Client: The target is a MORN repeat variant from Streptomycetaceae, and the binder is a nanobody. Both chains are numbered sequentially.
Target sequence: MTRVNVDDPELDAELDQSVTYQGRLFTGETYEENPRTRVVVAETTYRDGLEDGPTRGWYPDGEIEFEGTVERGLPKGVWRSWHRNGRLAEEKEFGGRQGGVVALRRWSEDGELVEERTFGD
Starting nanobody: QVQLQESGGGLVQAGGSLRLSCAASGTIFPLNAMGWYRQAPGKEREFVATIRYSGSTDYADSVKGRFTISRDNAKNTVYLQMNSLKPEDTAVYYCAVVPWKYRRNPNKALYWGQGTQVTVSS

Co-folded model of the target and the binder:
């Protein structure tokens, strides 16, 4: 798969907000590095110029910060984030017609459930 | 879809400081930056500052050295520390999510907050 640094001058956004690479709708992955450490801290998947597939973020030390999946520009399924210590911090479930949040759980750094909500009917 | 909630605005004397916060609900894709724009009465909305997921920042010349943007990725929250405030900084300050290539252009913003009033008296 084509993997492109977000600062590549050939990567661009059109007026309709689709992403292009070398003038064509982009299919592949973008990545962003911390400018000082050069560690990859963000990664996004595109198909035909729109977010579609895995997206991930990392802390500067390389530990996973969040991950989830996108379908045609809308978040899909359960998105997870973690505290710096590696413990689960948040689960956010996406659903409904417009990809809205339908459920949310949050945990403290000690692993205690501190918030749990459901949205809409 | 993303909802943005600003806080921290208010009335302050010239030379004073304020700290704005913007909490995002929903998903902000890492390719998109978060930032602040402002609109004074009778003027167009103008760029103030942005920050990317990586921590890379950009500032309007009029605020460089006085304002500092920072981001807590885990909380999906961006902050604007405003020091040495001047009456010309008086405006409604808006939080926004913008594409990485067009960070200075409010017409390219994907999502806007409701705005928070900052008033700097002489």
């Amino acid at each position: 798969m084509t993997r492109v640094n977000v600062d590549d001058p050939e990567l661009d956004a059109e007026l309709d907000q689709s992403v292009t690479y070398q003038g064509r709708l982009f299919t592949g992955e973008t990545y962003e590095e911390n400018p000082r450490t050069r560690v990859v801290v963000a990664e996004t998947t595109y198909r035909d110029g729109l977010e579609d597939g895995p997206t991930r973020g990392w802390y500067p030390d390389g530990e996973i910060e969040f991950e989830g999946t996108v379908e045609r520009g809308l978040p899909k399924g359960v998105w997870r984030s973690w505290h710096r210590n590696g413990r689960l911090a948040e689960e956010k479930e996406f659903g409904g017609r417009q990809g809205g949040v339908v459920a949310l759980r949050r945990w403290s750094e000690d692993g205690e459930l501190v918030e749990e909500r459901t949205f809409g009917d | 879809q993303v909802q943005l909630q600003e806080s921290g605005g208010g009335l302050v004397q010239a030379g004073g400081s304020l700290r704005l916060s913007c909490a995002a609900s929903g998903t902000i894709f890492p390719l998109n930056a978060m930032g602040w724009y402002r609109q004074a009465p009778g003027k167009e909305r103008e760029f103030v500052a942005t920050i990317r997921y990586s921590g890379s920042t950009d500032y309007a010349d009029s605020v460089k050295g006085r304002f500092t943007i920072s981001r807590d990725n885990a909380k999906n929250t961006v902050y604007l520390q405003m020091n040495s405030l001047k009456p010309e900084d008086t405006a409604v300050y808006y939080c926004a999510v913008v594409p990485w290539k067009y960070r200075r252009n409010p017409n390219k913003a994907l999502y806007w907050g409701q705005g928070t009033q900052v008033t700097v008296s002489s």

Consultant: Everything said here about structure or binding is a computed prediction; nothing has been measured.

Client: The first round is S54Y, in CDR2. How does the mutation fare?

Consultant: It is predicted to be strongly deleterious, so Ser54 stays. In the working design, Ser54 hydrogen-bonds to the target's Glu32 and rests against it. With Tyr54, the model no longer settles on a dependable placement, so there are no new contacts to read. Tyr is much larger than Ser, and a likely reason is that this spot has little room for the extra bulk.

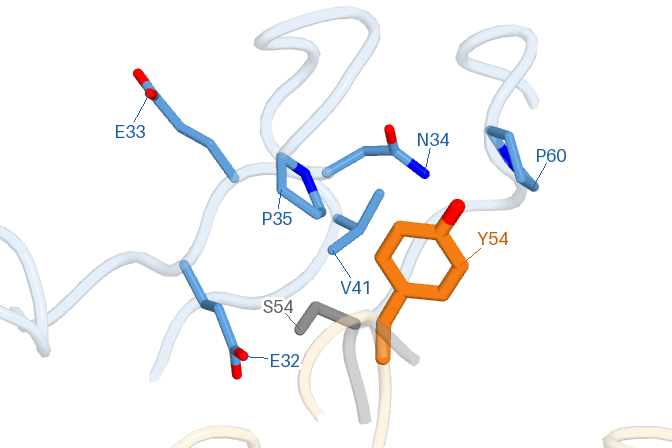
Close-up of S54Y laid onto the earlier design's pose, with the old side chain in gray, the new one in orange and target residues including Glu32, Glu33 and Pro35 in blue. The close-ups each come from a single predicted structure, whose polar contacts are dashed; the discussion ignores those that don't recur across predictions.

Client: The next round is at the same position: S54N. What does Asn do there?

Consultant: The modelled interaction gets stronger, and S54N joins the working design. Asn54 keeps the hydrogen bond and the packing with the target's Glu32. Its side chain also hydrogen-bonds to the backbone of Glu33 and touches Pro35. Elsewhere, the binder's Phe29 gains contact with Gly73, while Leu31 loses Tyr46 and Tyr102 loses a hydrogen bond to the backbone of Ala13. The gain probably comes from Asn being polar like Ser but slightly longer, so it reaches more partners.

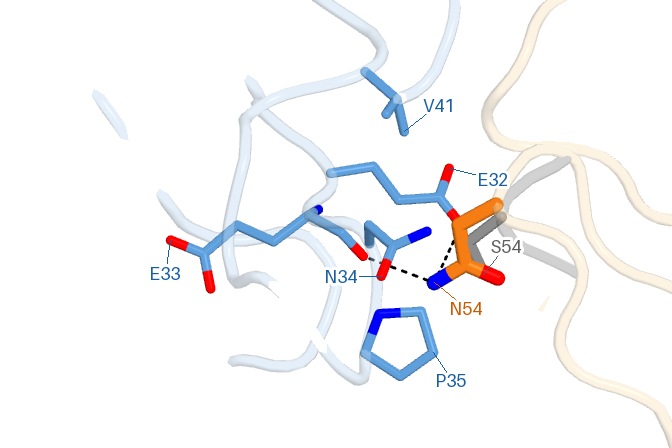
Close-up of S54N, with the target's Glu32, Glu33, Asn34, Pro35 and Val41 drawn.

Client: With Asn54 in place, the next mutation is L110F, in CDR3. Is Phe110 better or worse than Leu110?

Consultant: It is a better predicted binder, and L110F is carried forward. Leu110 packs on the target's Gln17, and Phe110 does the same, so the position's own contact list doesn't change. Around it, the binder's Leu31 now reaches Val19, Trp100 packs on Val6 and Tyr102 packs on Asp12. Phe offers a larger, aromatic surface than Leu, which may help, though the contacts don't show how the neighboring gains arise.

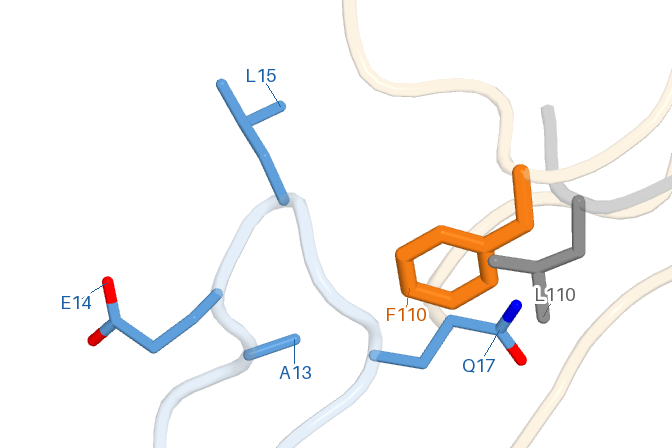
Close-up of L110F, with the target's Ala13, Glu14, Leu15 and Gln17 drawn.

Client: Then P30E, in CDR1. What happens when Glu replaces Pro?

Consultant: Predicted affinity decreases by a large margin, and Pro30 is kept. Pro30 lies against the target's Ala42 and Phe66, both apolar. With Glu30, the model finds no reliable arrangement of the two chains. The likely problem is a negative charge placed where the working design has an apolar contact.

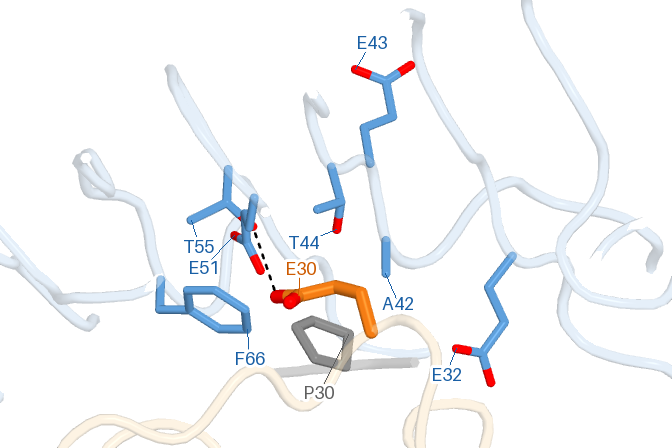
Close-up of P30E, with target residues including Glu32, Ala42, Glu43, Glu51 and Phe66 drawn.

Client: The next round is N107D, in CDR3. Does the added charge matter?

Consultant: It is predicted to be neutral, so the working design doesn't change. Asn107 only grazes the target's Leu15, and Asp107 does the same. A side chain with so little contact probably has little influence on binding, even when its charge changes.

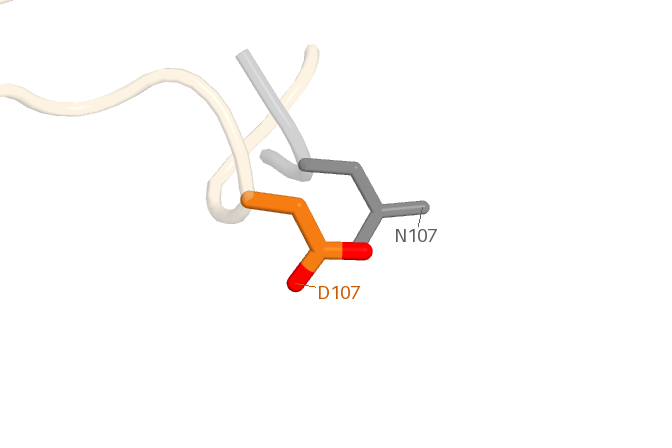
Close-up of N107D; no target residue is close enough to be drawn.

Client: W100L is also in CDR3, and it swaps a large aromatic for a smaller aliphatic side chain. What is the prediction?

Consultant: Predicted affinity is about level, and Trp100 stays. That is surprising given the contacts. Trp100 hydrogen-bonds to the backbone of the target's Val6 and packs on Val6, Leu11, Asp12 and Ala13, whereas Leu100 has only a marginal contact with Asp7. Other parts of the binder shift: Phe29 gains Thr44, Leu31 gains Tyr46, and Lys101 forms a salt bridge with Asp12, while Pro30 loses Phe66. These gains may offset the loss of Trp100's contacts.

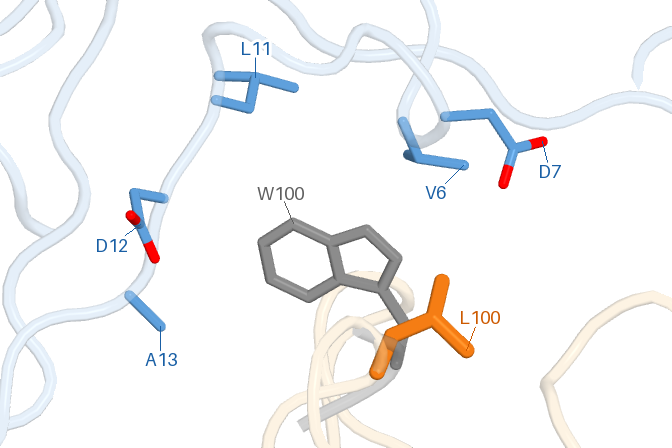
Close-up of W100L, with the target's Val6, Asp7, Leu11, Asp12 and Ala13 drawn.

Client: Now Y102F, two positions along in CDR3. The only difference is the hydroxyl group. Does it count?

Consultant: It seems to, since Y102F is a poorer predicted binder and is not adopted. Tyr102 hydrogen-bonds to the target's Asp12 and packs on it. Phe102 has only slight contact with Asp12 and Ala13. Without a hydroxyl, the Phe side chain cannot make that hydrogen bond, which is the likeliest reason for the drop.

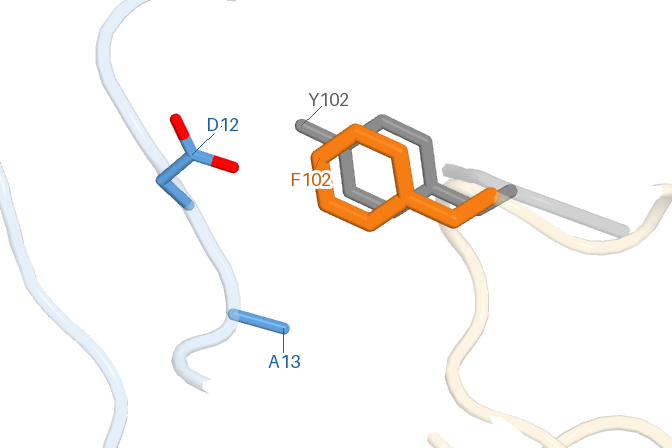
Close-up of Y102F, with the target's Asp12 and Ala13 drawn.

Client: Back to position 110, where the working design now has Phe. What does F110P do?

Consultant: It is predicted to be highly deleterious, so Phe110 stays. Phe110 packs on the target's Gln17. With Pro110, the model offers no trustworthy placement, so there are no contacts to compare. Pro is smaller and has no aromatic ring, so it probably cannot replace the surface that Phe provides.

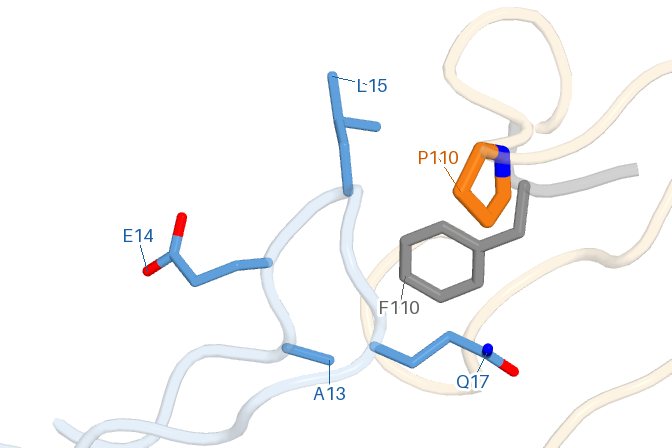
Close-up of F110P, with the target's Ala13, Glu14, Leu15 and Gln17 drawn.

Client: The next round is F29M, in CDR1. Can a flexible apolar side chain stand in for the ring?

Consultant: Not fully: the modelled interaction gets weaker, and Phe29 is retained. Phe29 packs on the target's Glu51, Val70 and Gly73, and Met29 keeps the first two but loses Gly73. The rest of the interface changes in both directions. Lys101 gains a salt bridge with Asp12, Pro99 touches Ala13, and Asn54 adds a hydrogen bond from its backbone to Glu32. Against that, Pro30 loses Phe66, Leu31 loses Val19, and Trp100 loses its hydrogen bond to the backbone of Val6. The loss of the aromatic ring may contribute, but the contacts don't settle it.

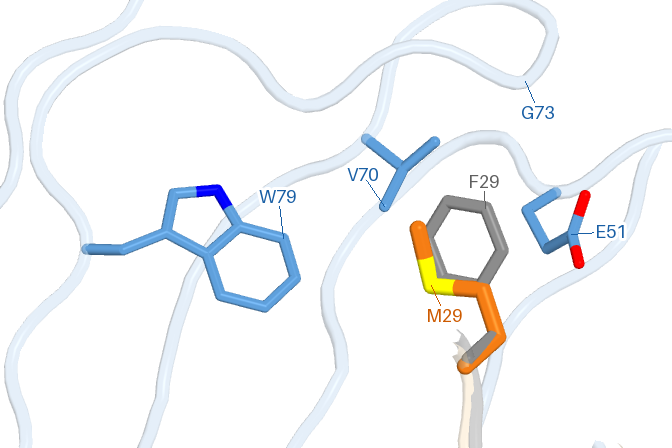
Close-up of F29M, with the target's Glu51, Val70, Gly73 and Trp79 drawn.

Client: N54W returns to CDR2, at the position that changed from Ser to Asn. How does Trp do?

Consultant: Predicted affinity falls sharply, and Asn54 remains. Asn54 hydrogen-bonds to Glu32 and to the backbone of Glu33, and packs on Glu32 and Pro35. With Trp54, the model gives no placement worth interpreting. Tyr met the same fate here, which supports the inference that large aromatic side chains are too bulky for this position.

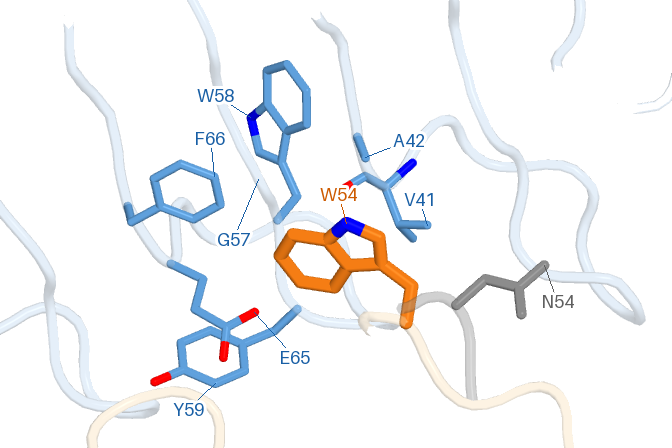
Close-up of N54W laid onto the earlier design's pose, with target residues including Val41, Ala42, Trp58, Glu65 and Phe66 drawn.

Client: P99L is next, at the residue just before Trp100 in CDR3. What is the effect?

Consultant: It is a far poorer predicted binder, and Pro99 stays. At the position itself, contact actually grows: Pro99 only brushes the target's Ala13, while Leu99 packs on it. Next door, Trp100 loses its contacts with Val6 and Leu11. That can't be the whole story, because W100L gave up the same contacts at no predicted cost. The contacts leave this result unexplained.

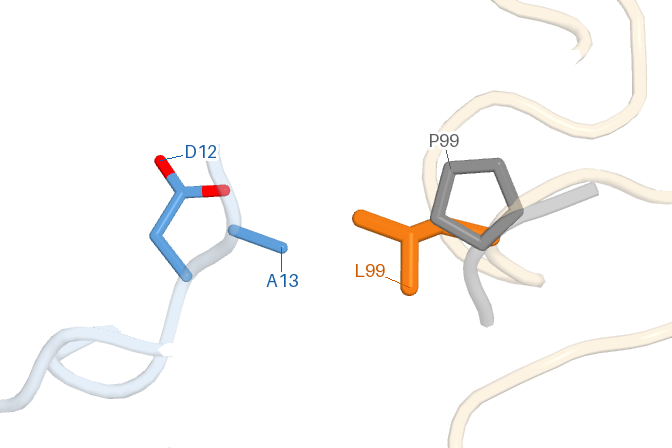
Close-up of P99L, with the target's Asp12 and Ala13 drawn.

Client: This round makes two mutations together: F29L/N107K, one in CDR1 and one in CDR3. How does the pair do?

Consultant: The pair is predicted to be severely deleterious, and neither mutation is kept. Phe29 packs on the target's Glu51, Val70 and Gly73, but Leu29 keeps only Glu51. Asn107's faint touch on Leu15 gives way to no steady contact for Lys107. Pro30 also loses Phe66, and Trp100 loses Val6, despite a new salt bridge between Lys101 and Asp12. The thinner contact at position 29 may be part of the cause, but the two mutations were never separated, so the blame can't be assigned.

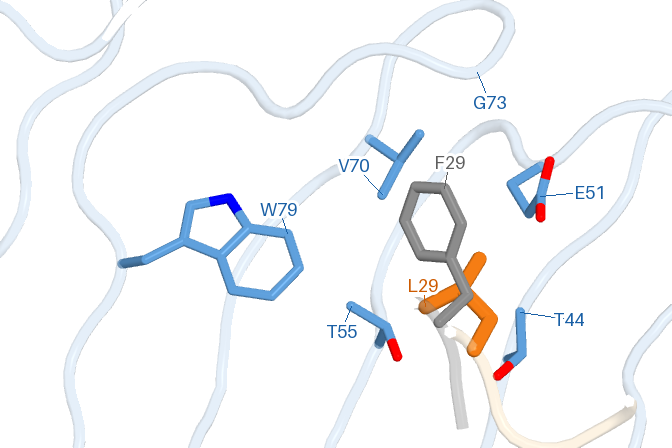
Close-up of F29L, with target residues including Thr44, Glu51, Val70, Gly73 and Trp79 drawn.

Client: F29K puts a positive charge at that same CDR1 position. Better or worse?

Consultant: Neither: it is predicted to be neutral, and Phe29 stays in the working design. Lys29 gives up Val70 and Gly73, but it packs on the target's Gln17 and Glu51 and forms a salt bridge with Glu51. That pairing of opposite charges probably makes up for the lost apolar contact. Pro30 meanwhile trades Ala42 and Phe66 for Thr44.

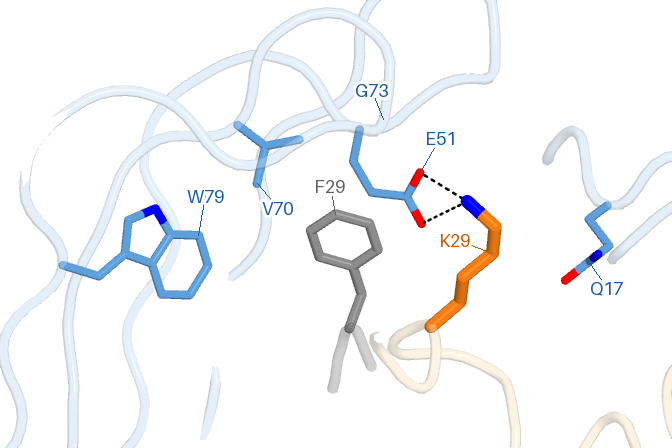
Close-up of F29K, with the target's Gln17, Glu51, Val70, Gly73 and Trp79 drawn.

Client: Another pair: L31I/K108R, in CDR1 and CDR3. Both changes keep the general character of the side chain. Does the pair matter?

Consultant: Yes, predicted affinity increases, and both mutations enter the working design. Ile31 keeps Leu31's packing on the target's Val6 and Val19 and adds Leu11. Lys108 hardly meets Leu15, whereas Arg108 packs on it and hydrogen-bonds to the backbone of Ala13. Trp100 loses its contacts with Val6, and Pro30 exchanges Phe66 for Glu32. The new contacts at both positions fit the improvement, but the pair was tested only together, so neither mutation can claim the credit.

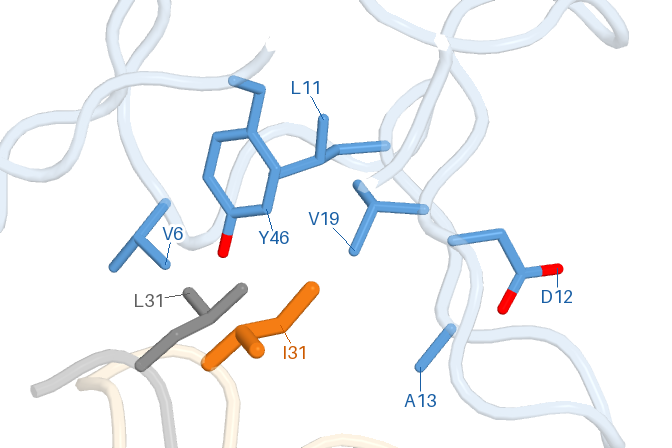
Close-up of L31I, with target residues including Val6, Leu11, Ala13, Val19 and Tyr46 drawn.

Client: Y111R is next, near the end of CDR3. What does losing that Tyr do?

Consultant: Very little: the predicted affinity holds steady, and Tyr111 is kept. Tyr111 hydrogen-bonds to the target's Gln17 and packs on it, while Arg111 scarcely reaches that residue. The contacts alone would suggest a loss, so this one probably contributes little to predicted binding.

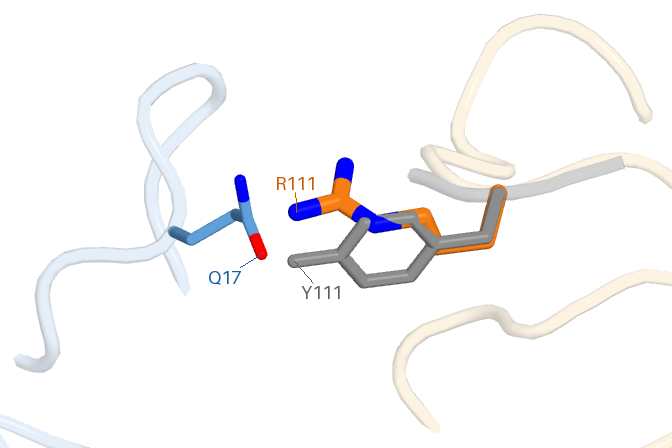
Close-up of Y111R, with the target's Gln17 drawn.

Client: R108F revisits position 108, which now carries Arg. Can an aromatic side chain do the job?

Consultant: Apparently not, as it is a much poorer predicted binder, and Arg108 stays. Phe108 still packs on the target's Leu15, but the hydrogen bond to the backbone of Ala13 is gone. Phe has no polar group in its side chain to replace it, which is the probable reason.

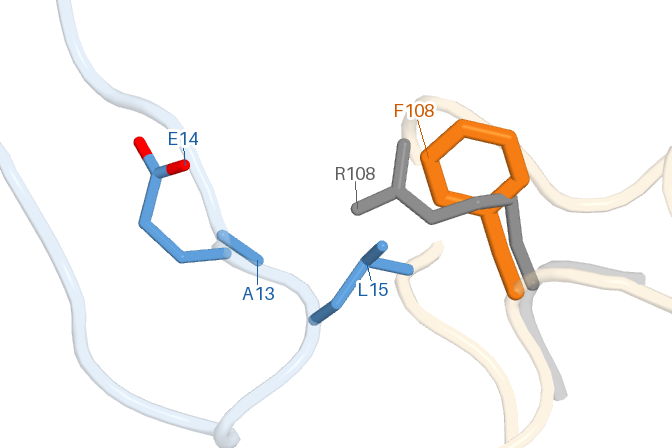
Close-up of R108F, with the target's Ala13, Glu14 and Leu15 drawn.

Client: And Y53V, in CDR2?

Consultant: The modelled interaction weakens, so Tyr53 remains. Tyr53 packs on the target's Val41, Ala42 and Phe66 and hydrogen-bonds to Glu65. Val53 has only light contact with Glu32 and Ala42. Val is smaller and cannot hydrogen-bond through its side chain, so it probably fails to replace either part of Tyr53's role.

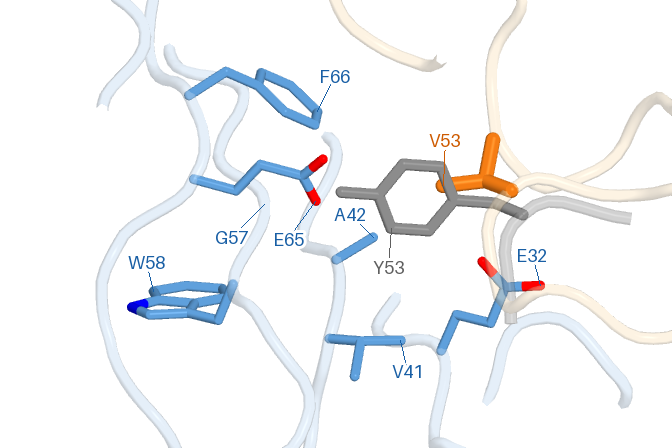
Close-up of Y53V, with target residues including Glu32, Val41, Ala42, Glu65 and Phe66 drawn.

Client: Which design is the best at the end?

Consultant: It is the working design carrying S54N, L110F and L31I/K108R, and it is predicted to bind far better than the starting nanobody.
Final nanobody: QVQLQESGGGLVQAGGSLRLSCAASGTIFPINAMGWYRQAPGKEREFVATIRYNGSTDYADSVKGRFTISRDNAKNTVYLQMNSLKPEDTAVYYCAVVPWKYRRNPNRAFYWGQGTQVTVSS

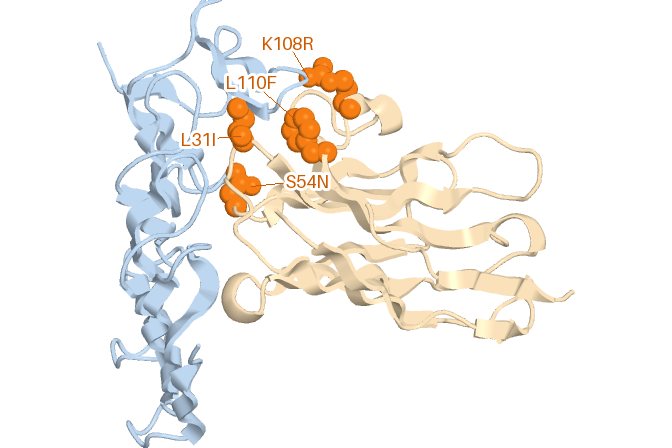
The whole final complex, with the target in pale blue, the binder in pale orange and the side chains that differ from the start as orange spheres.

Client: What does this target want from a binder?

Consultant: The predictions favor matching a surface that mixes acidic and apolar residues. In CDR2, position 54 favors a small polar side chain, with Asn ahead of Ser, and large aromatics should be avoided. Position 53 favors Tyr, which combines apolar packing with a hydrogen bond to Glu65; Val is poorer. Arg52 forms salt bridges with the target's Asp7 and Glu32, but it was never varied, so its importance is only an inference.

In CDR3, Tyr102 is favored over Phe, probably for its hydrogen bond to Asp12. Position 110 favors Phe over Leu, and Pro is strongly disfavored. At 108, Arg is far better than Phe, but its advantage over Lys was seen only alongside L31I. Pro99 is best left alone, although the contacts don't say why Leu is so costly.

In CDR1, position 30 favors Pro and disfavors the negative charge of Glu. Position 29 accepts Phe or Lys, with Met poorer and Leu unresolved because it was tried only with N107K. Ile31 looks favorable, with the same doubt as Arg108.

Some positions seem forgiving: Leu at 100, Asp at 107 and Arg at 111 all came out neutral. A long contact list, as Trp100 shows, is therefore no guarantee that a residue matters to predicted binding.